How can a small protein hold on to a surface made largely of lysines, arginines, serines and threonines? Such side chains are well served by water, so a binder has to repay whatever hydration it takes away. That was the problem posed by this site on a Sushi domain-containing protein from birds of the Neognathae. All the structures and binding effects described here were computed, and none was measured.

The target sequence was: MYFSCAFCFLAAGCGTPTILSFAELSKEYKNQTVFPVGKTVKYTCQPGYVKHPQISPTIMCLENQTWSEAQEFCKRRRCDHPGEPENGRVIVTTDLFFGSTVNYTCNEGHRLVGTSQRQCVTSSSGPRVRWSGDVPVCQSKYVVAGAEQPDKKPNTARED

The starting design, an 89-residue minibinder, was: GYTREEVVKIIEETVKEVAKKFGFKVENVEDEDDELAFEFSSDKIDQEVWVLIDKYDWDVEYWLGKQLIRFAPLENLKEDLEEIFKKVQ

Predicted starting complex, target first:
């Protein structure tokens, strides 16, 4: 019996559970390296994510001794609308979820002061998400500080 | 049944009552379209406690700093928050 089992050192189950970008394995499993067929393991969503209400945050060791594919049981948190500067616009190219970026442009006759891009990120002290940095400022090009620029009249046919 | 505004008001009253009972200060209340969030502090700990409540599913997340420590349904809010405030101090 024992000698037969030594030569039948078939995998007793699955190895280390799948590493996911959006979730980490619950701490109760962190020191376990072999899992029997039929065992389920649980994950906890990373900061910036929230559990999907309808999907169990688990995977199972299948009979072929591989882990089942993880469903998307964590969804990205959504930032609020990032806001627009006076005399400018925000451009949302993808979405407002964690990790996404937005870009800013200024109306004709204004220049952007600050950063032109903000990203939906986790806060420094907690789990909430917010847009990085501040909304930039769209500053008029015709202020005193721009005296080196010619006075640009609205009816000039050049690029405005 | 209760409207969403009535539920939010009851939640706010509940968390503020429990915070006062356990010596936690309510540092911030963020009432967003999709989420209601509370930040609590205490002189006894150097991390903040956060309670985040999904306004669609009414699931509650309890955080100590950036560590998720509990995920539970809203109906257990008072008992869960009491237990957490006791445990982290």
């Amino acid at each position: 019996m024992y000698f037969s089992c030594a030569f039948c050192f078939l995998a007793a189950g699955c190895g280390t559970p799948t590493i996911l970008s959006f979730a980490e394995l619950s701490k109760e499993y962190k020191n376990q390296t072999v899992f029997p067929v039929g065992k389920t393991v649980k994950y906890t969503c990373q900061p910036g994510y929230v559990k999907h209400p309808q999907i169990s945050p688990t995977i199972m060791c299948l009979e072929n001794q591989t882990w089942s594919e993880a469903q998307e049981f964590c969804k990205r948190r959504r930032c609020d609308h990032p806001g627009e500067p006076e005399n400018g616009r925000v451009i949302v190219t993808t979405d407002l979820f964690f990790g996404s970026t937005v870009n800013y442009t200024c109306n004709e006759g204004h220049r952007l002061v600050g950063t032109s891009q903000r990203q939906c990120v986790t806060s420094s002290s907690g789990p909430r998400v917010r847009w990085s940095g501040d909304v930039p400022v769209c500053q008029s090009k015709y202020v005193v500080a721009g005296a080196e620029q010619p006075d640009k009249k609205p009816n000039t046919a050049r690029e405005d | 049944g209760y409207t969403r505004e009535e539920v939010v008001k009851i939640i706010e009253e509940t968390v503020k009552e429990v915070a006062k009972k356990f010596g936690f200060k309510v540092e911030n209340v963020e009432d967003e379209d999709d989420e209601l969030a509370f930040e609590f502090s205490s002189d006894k700990i150097d991390q903040e406690v956060w309670v985040l409540i999904d306004k669609y599913d009414w699931d509650v997340e309890y955080w100590l700093g950036k560590q998720l420590i509990r995920f539970a349904p809203l109906e257990n809010l008072k008992e869960d928050l009491e237990e957490i405030f006791k445990k982290v101090q």

The starting design had no reliably placed position on the target, so its residues had no contacts that could be trusted. Each mutant was built on the best design so far, the working design, and compared with it.

The first mutant, D59L, replaced an acid in the binder's fourth strand with a hydrophobic side chain. It was predicted to be damaging. The binder still had no settled placement, so no contact could explain the result.

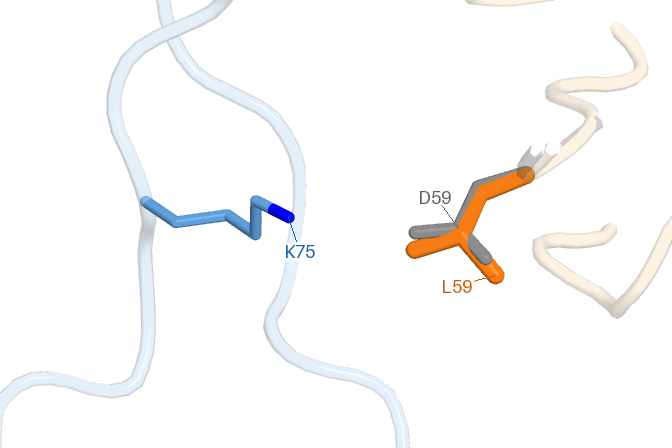
D59L near target Lys75, with the old binder laid onto the new pose; in the close-ups the old side chain is gray, the new one orange and the target's residues blue. Only one of the repeated predictions is pictured each time, with dashes for its possible hydrogen bonds; some don't hold up in repeat predictions, and the text doesn't count them.

L68V and F71W came together in the fifth strand, shrinking one hydrophobic side chain and enlarging another. The pair was predicted to be damaging. The docking remained uncertain, and neither change could be blamed individually.

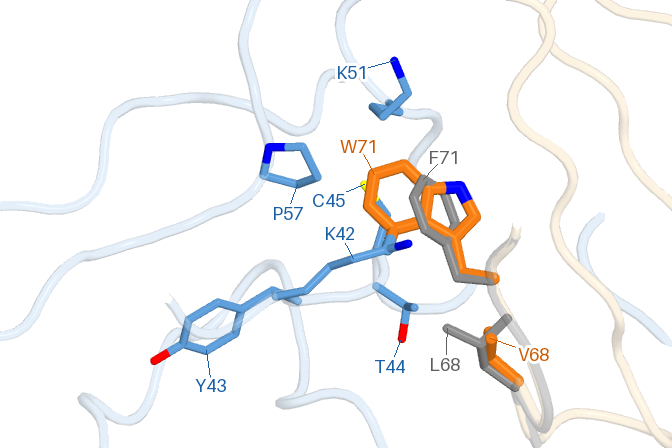
L68V and F71W, with the old binder laid onto the new pose, beside target Lys42, Thr44 and Lys51.

G65P put a proline in place of a glycine in a binder loop. The prediction was that this would be damaging. There was again no dependable complex, though proline's ring may have restricted a backbone that needed to turn.

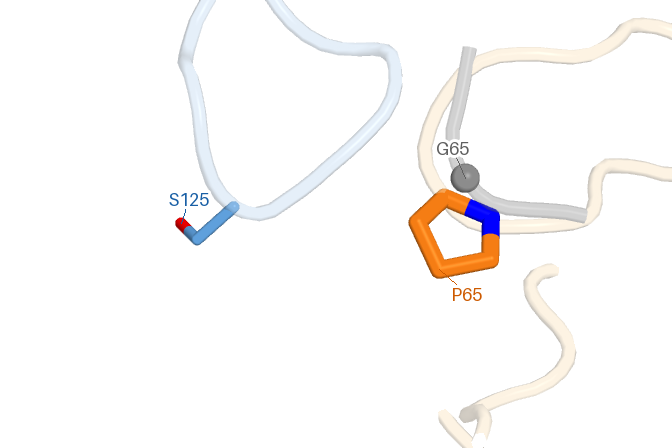
G65P beside target Ser125.

E32D shortened an acid in the first strand, while E35G removed one from the second. Together they were predicted to be damaging. Glycine often destabilizes a strand, but with no trustworthy placement the cause stayed open.

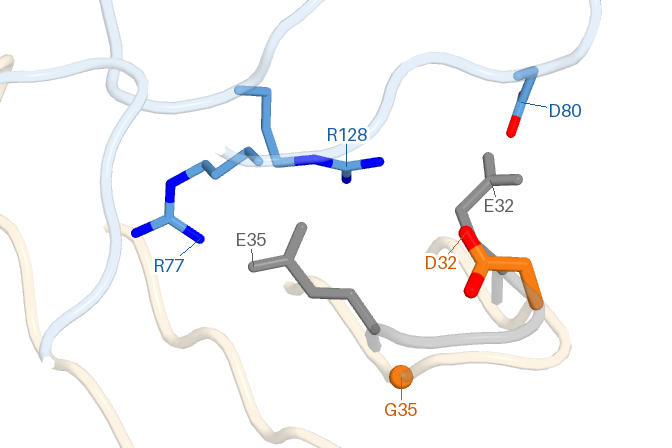
E32D and E35G with target Arg77, Asp80 and Arg128.

In the third strand, W50Y and L52F exchanged tryptophan for a smaller aromatic residue and leucine for a bulkier one. This combination was predicted to be damaging, and it too left no credible interface to inspect.

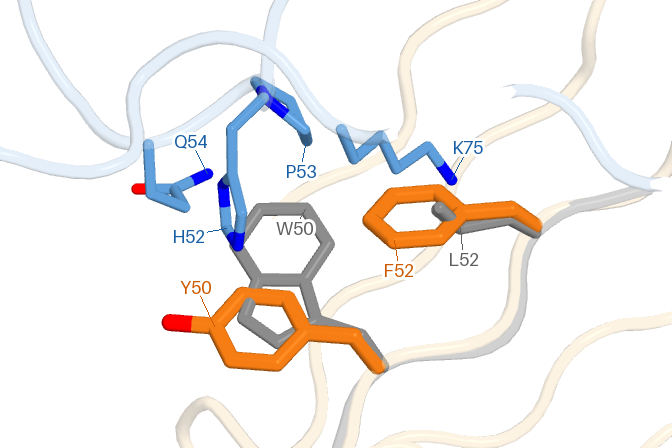
W50Y and L52F, with the old binder laid onto the new pose, near target His52, Pro53, Gln54 and Lys75.

Q67E and L68I added a negative charge to the fifth strand and moved the branch point of the neighboring side chain. They were predicted to be tolerated, with no clear gain or loss. The binder's position was still unresolved.

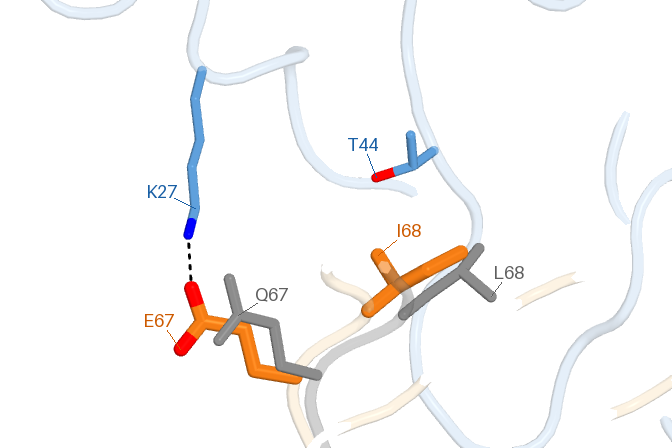
Q67E and L68I with target Lys27 and Thr44.

E30N swapped an acid in the first strand for a shorter, neutral amide. It was predicted to be tolerated, which said little about the position while the binder remained unplaced. The starting sequence was still the working design.

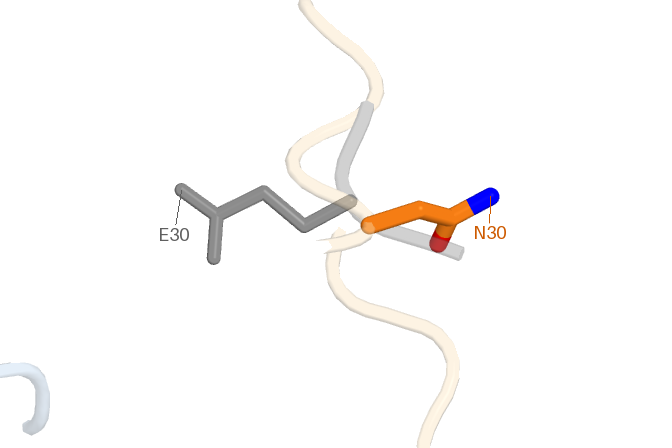
E30N, with the old binder laid onto the new pose and no target residue close enough to draw.

E48H and G65A altered two loop residues, neither of which had an established partner. This mutant was predicted to be advantageous and became the working design. Now there was an interface to read: the binder's His48 rested against target Ser125, and its Ala65 grazed Ser125, Gly126 and Pro127. Histidine may have offered that target loop a flat face, or alanine may have steadied the binder's loop without proline's severe constraint. The credit belonged to the pair.

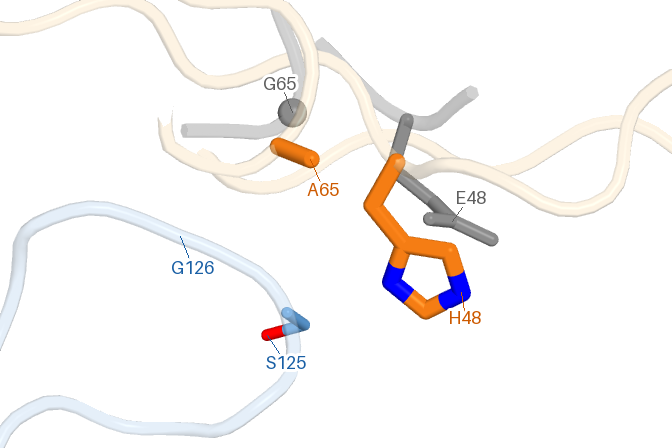
E48H and G65A with target Ser125 and Gly126.

F71D changed a fifth-strand phenylalanine that had only brushed the target's Lys42 and Lys51. It was predicted to be strongly advantageous and was carried forward. Asp71 formed a salt bridge with Lys42, and elsewhere the binder's Trp50 gained a hydrogen bond to target Ser125. A hydrophobic ring had probably been a poor neighbor for the lysines, whereas a small polar group could engage a charged tip directly.

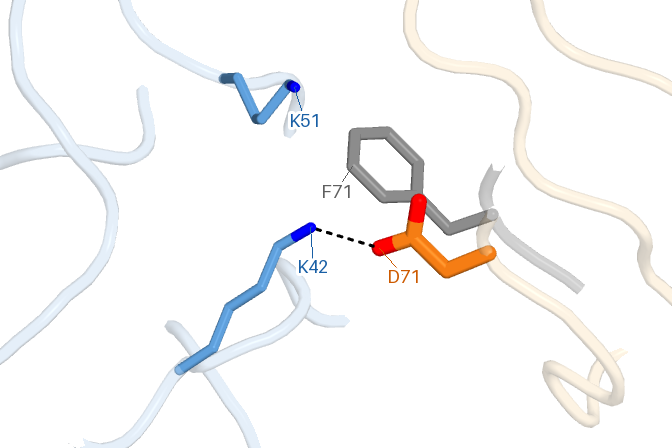
F71D with target Lys42 and Lys51.

L68A trimmed a leucine in the same strand that had lain against target Thr44. The smaller residue was predicted to be advantageous, and it joined the working design. Ala68 still lay against Thr44, so the contacts did not explain the gain. Perhaps less bulk let the surfaces sit closer. The valine and isoleucine tried here had been larger than alanine, but both had come with other changes in an unplaced binder.

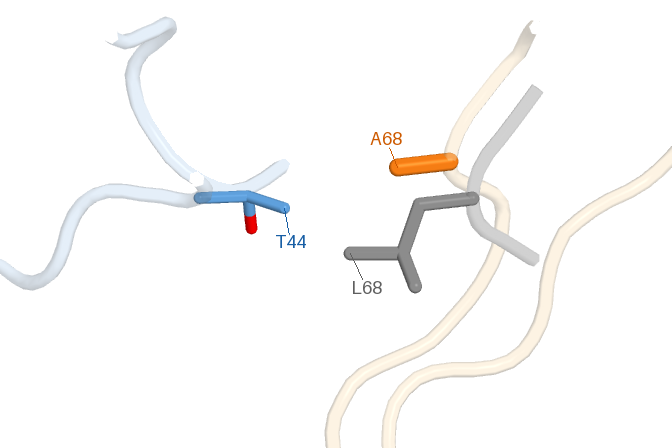
L68A beside target Thr44.

D71N removed the charge from the aspartate that pressed against target Lys42 and formed a salt bridge with it. The change was predicted to be tolerated, and the working design kept Asp71. Asn71 made a hydrogen bond to the same lysine. This suggested that the earlier gain had owed more to replacing phenylalanine with a compact polar partner than to the charge itself.

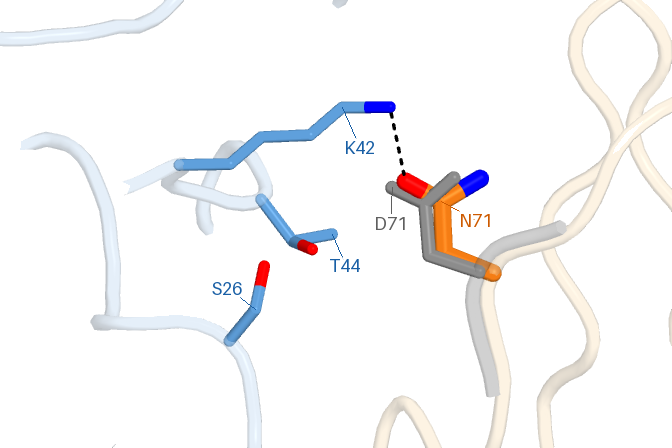
D71N with target Ser26, Lys42 and Thr44.

E30D shortened the first-strand glutamate, which by now lay along target Arg128 and paired with its charge. Here the prediction was a tolerated change with no clear benefit, so Glu30 stayed. Asp30 kept both the packing and the salt bridge, probably because a long, flexible arginine could meet either acid.

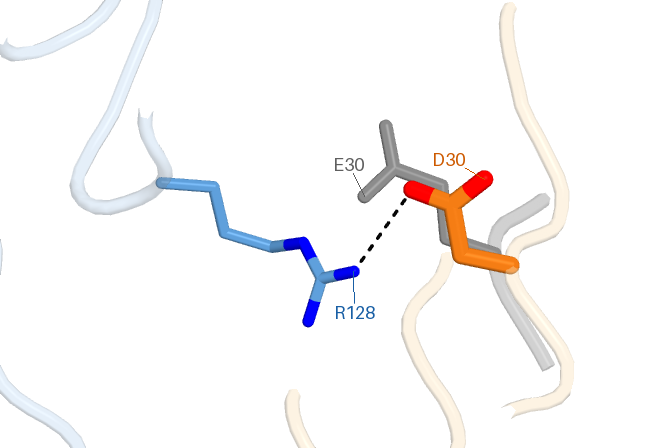
E30D beside target Arg128.

E39D made the same shortening in the second strand, where Glu39 had hydrogen-bonded to target Ser125. It was predicted to be tolerated and was not adopted. Asp39 only skimmed the serine, so that hydrogen bond apparently contributed little, perhaps because water could replace it.

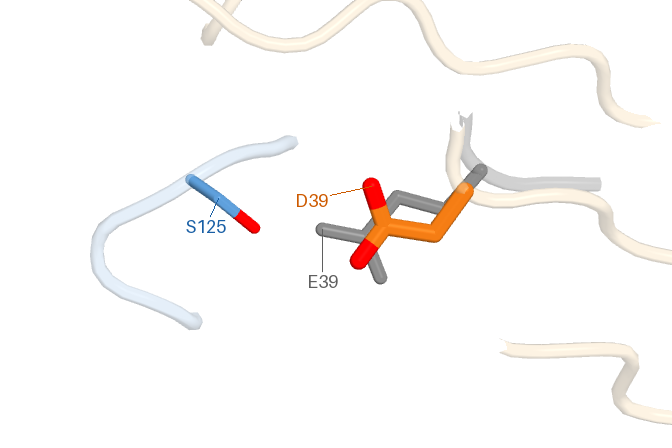
E39D beside target Ser125.

E32A and D59E were tried together. The binder's Glu32 had formed a salt bridge with target Arg128 while sitting near the like charge of target Asp80, and its Asp59 had paired with target Lys42. The mutant was predicted to be damaging and was set aside. Ala32 scarcely reached Arg128, Glu59 kept the bridge to Lys42, and the binder's Lys66 gained a contact with target Ser124. Losing the arginine bridge may have outweighed any relief from repulsion, although the longer acid at position 59 could also have been responsible.

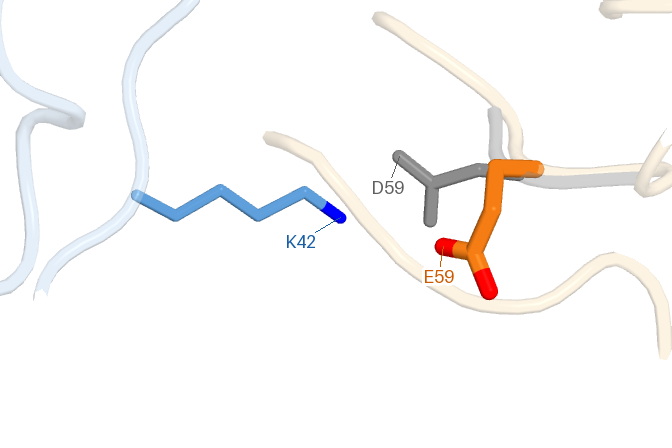
D59E beside target Lys42.

L52F, now on its own, enlarged the third-strand leucine that had rested against target Arg128. It was predicted to be severely damaging, and Leu52 stayed. The binder no longer had a reliable placement. A rigid ring probably crowded the arginine where leucine had fitted, in keeping with the earlier mutant that contained Phe52.

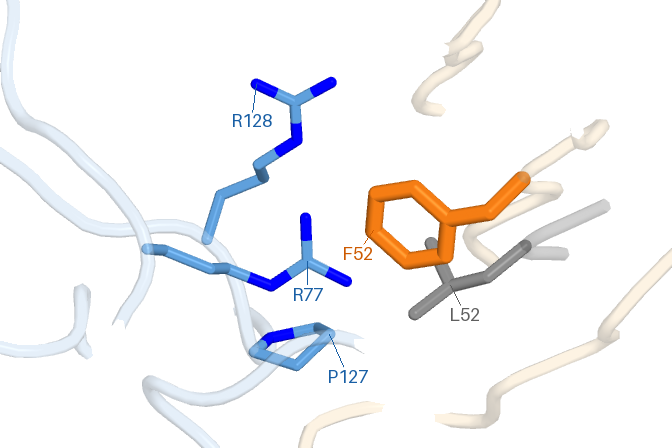
L52F with target Arg77, Pro127 and Arg128.

E35A and H48Y changed the glutamate that bridged target Arg77 and Arg128 and the histidine that lay against target Ser125. The pair was predicted to be severely damaging and was dropped. Again the modelled complex became uncertain. Removing an acid from between the arginines was a plausible cause, and the earlier mutant with Gly35 had also fared poorly. However, neither mutant isolated that position, and tyrosine might have been too large at position 48.

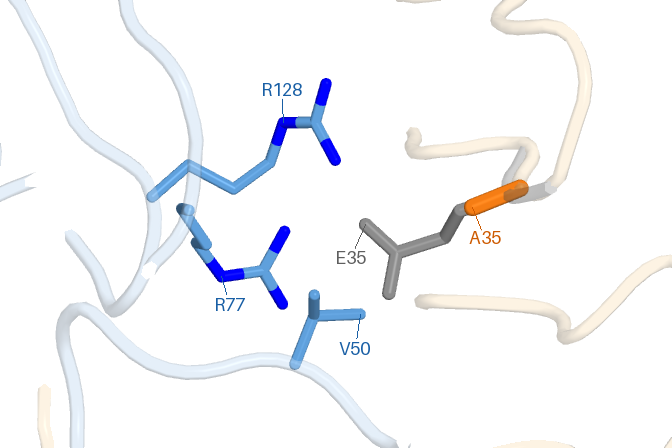
E35A, with the mutant laid onto the earlier design's pose, near target Val50, Arg77 and Arg128.

The best design overall therefore carried E48H, G65A, L68A and F71D. It was predicted to be a large improvement on the start, with a confidently modelled interface.

Its sequence was: GYTREEVVKIIEETVKEVAKKFGFKVENVEDEDDELAFEFSSDKIDQHVWVLIDKYDWDVEYWLAKQAIRDAPLENLKEDLEEIFKKVQ

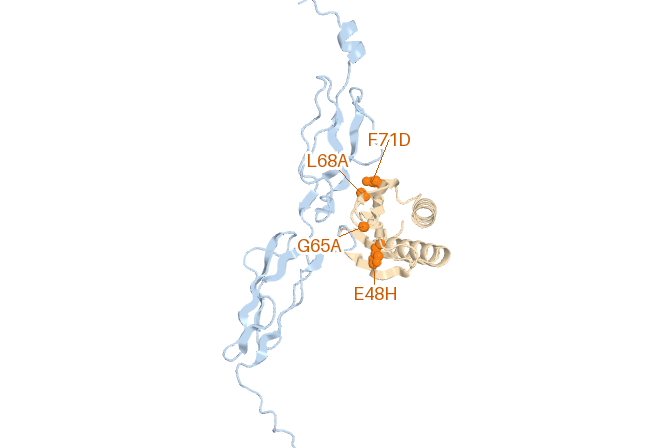
The whole final complex, with the target pale blue, the binder pale orange and the side chains that differ from the start as orange spheres.

What, then, did this target want? The predictions favored acids facing its positive charges, with closely fitted packing among them. Target Arg128 was a focal point, paired with the binder's Glu30, Glu32 and Glu35 and cushioned by Ala37, Trp50 and Leu52. Glu35 also reached Arg77, and either acid served at position 30. The binder's Asp59 and Asp71 met target Lys42, with asparagine about as good at position 71. Its Asp54 and Asp57 met Lys51, and its Asp34 met Lys75, though those three aspartates were never varied.

The target loop from Ser123 to Pro127 was held by packing and hydrogen bonds from the binder's His48, Trp50, Trp63 and Lys66, with Glu39 apparently less important. Histidine at position 48 was favored together with alanine at 65, and a small alanine at 68 suited target Thr44.

The predictions argued against phenylalanine at positions 52 and 71 and, on the evidence of an unplaced binder, against leucine at 59 and proline at 65. More tentatively, since those changes came in pairs, they discouraged removing the acids at positions 32 and 35 that faced the target's arginines.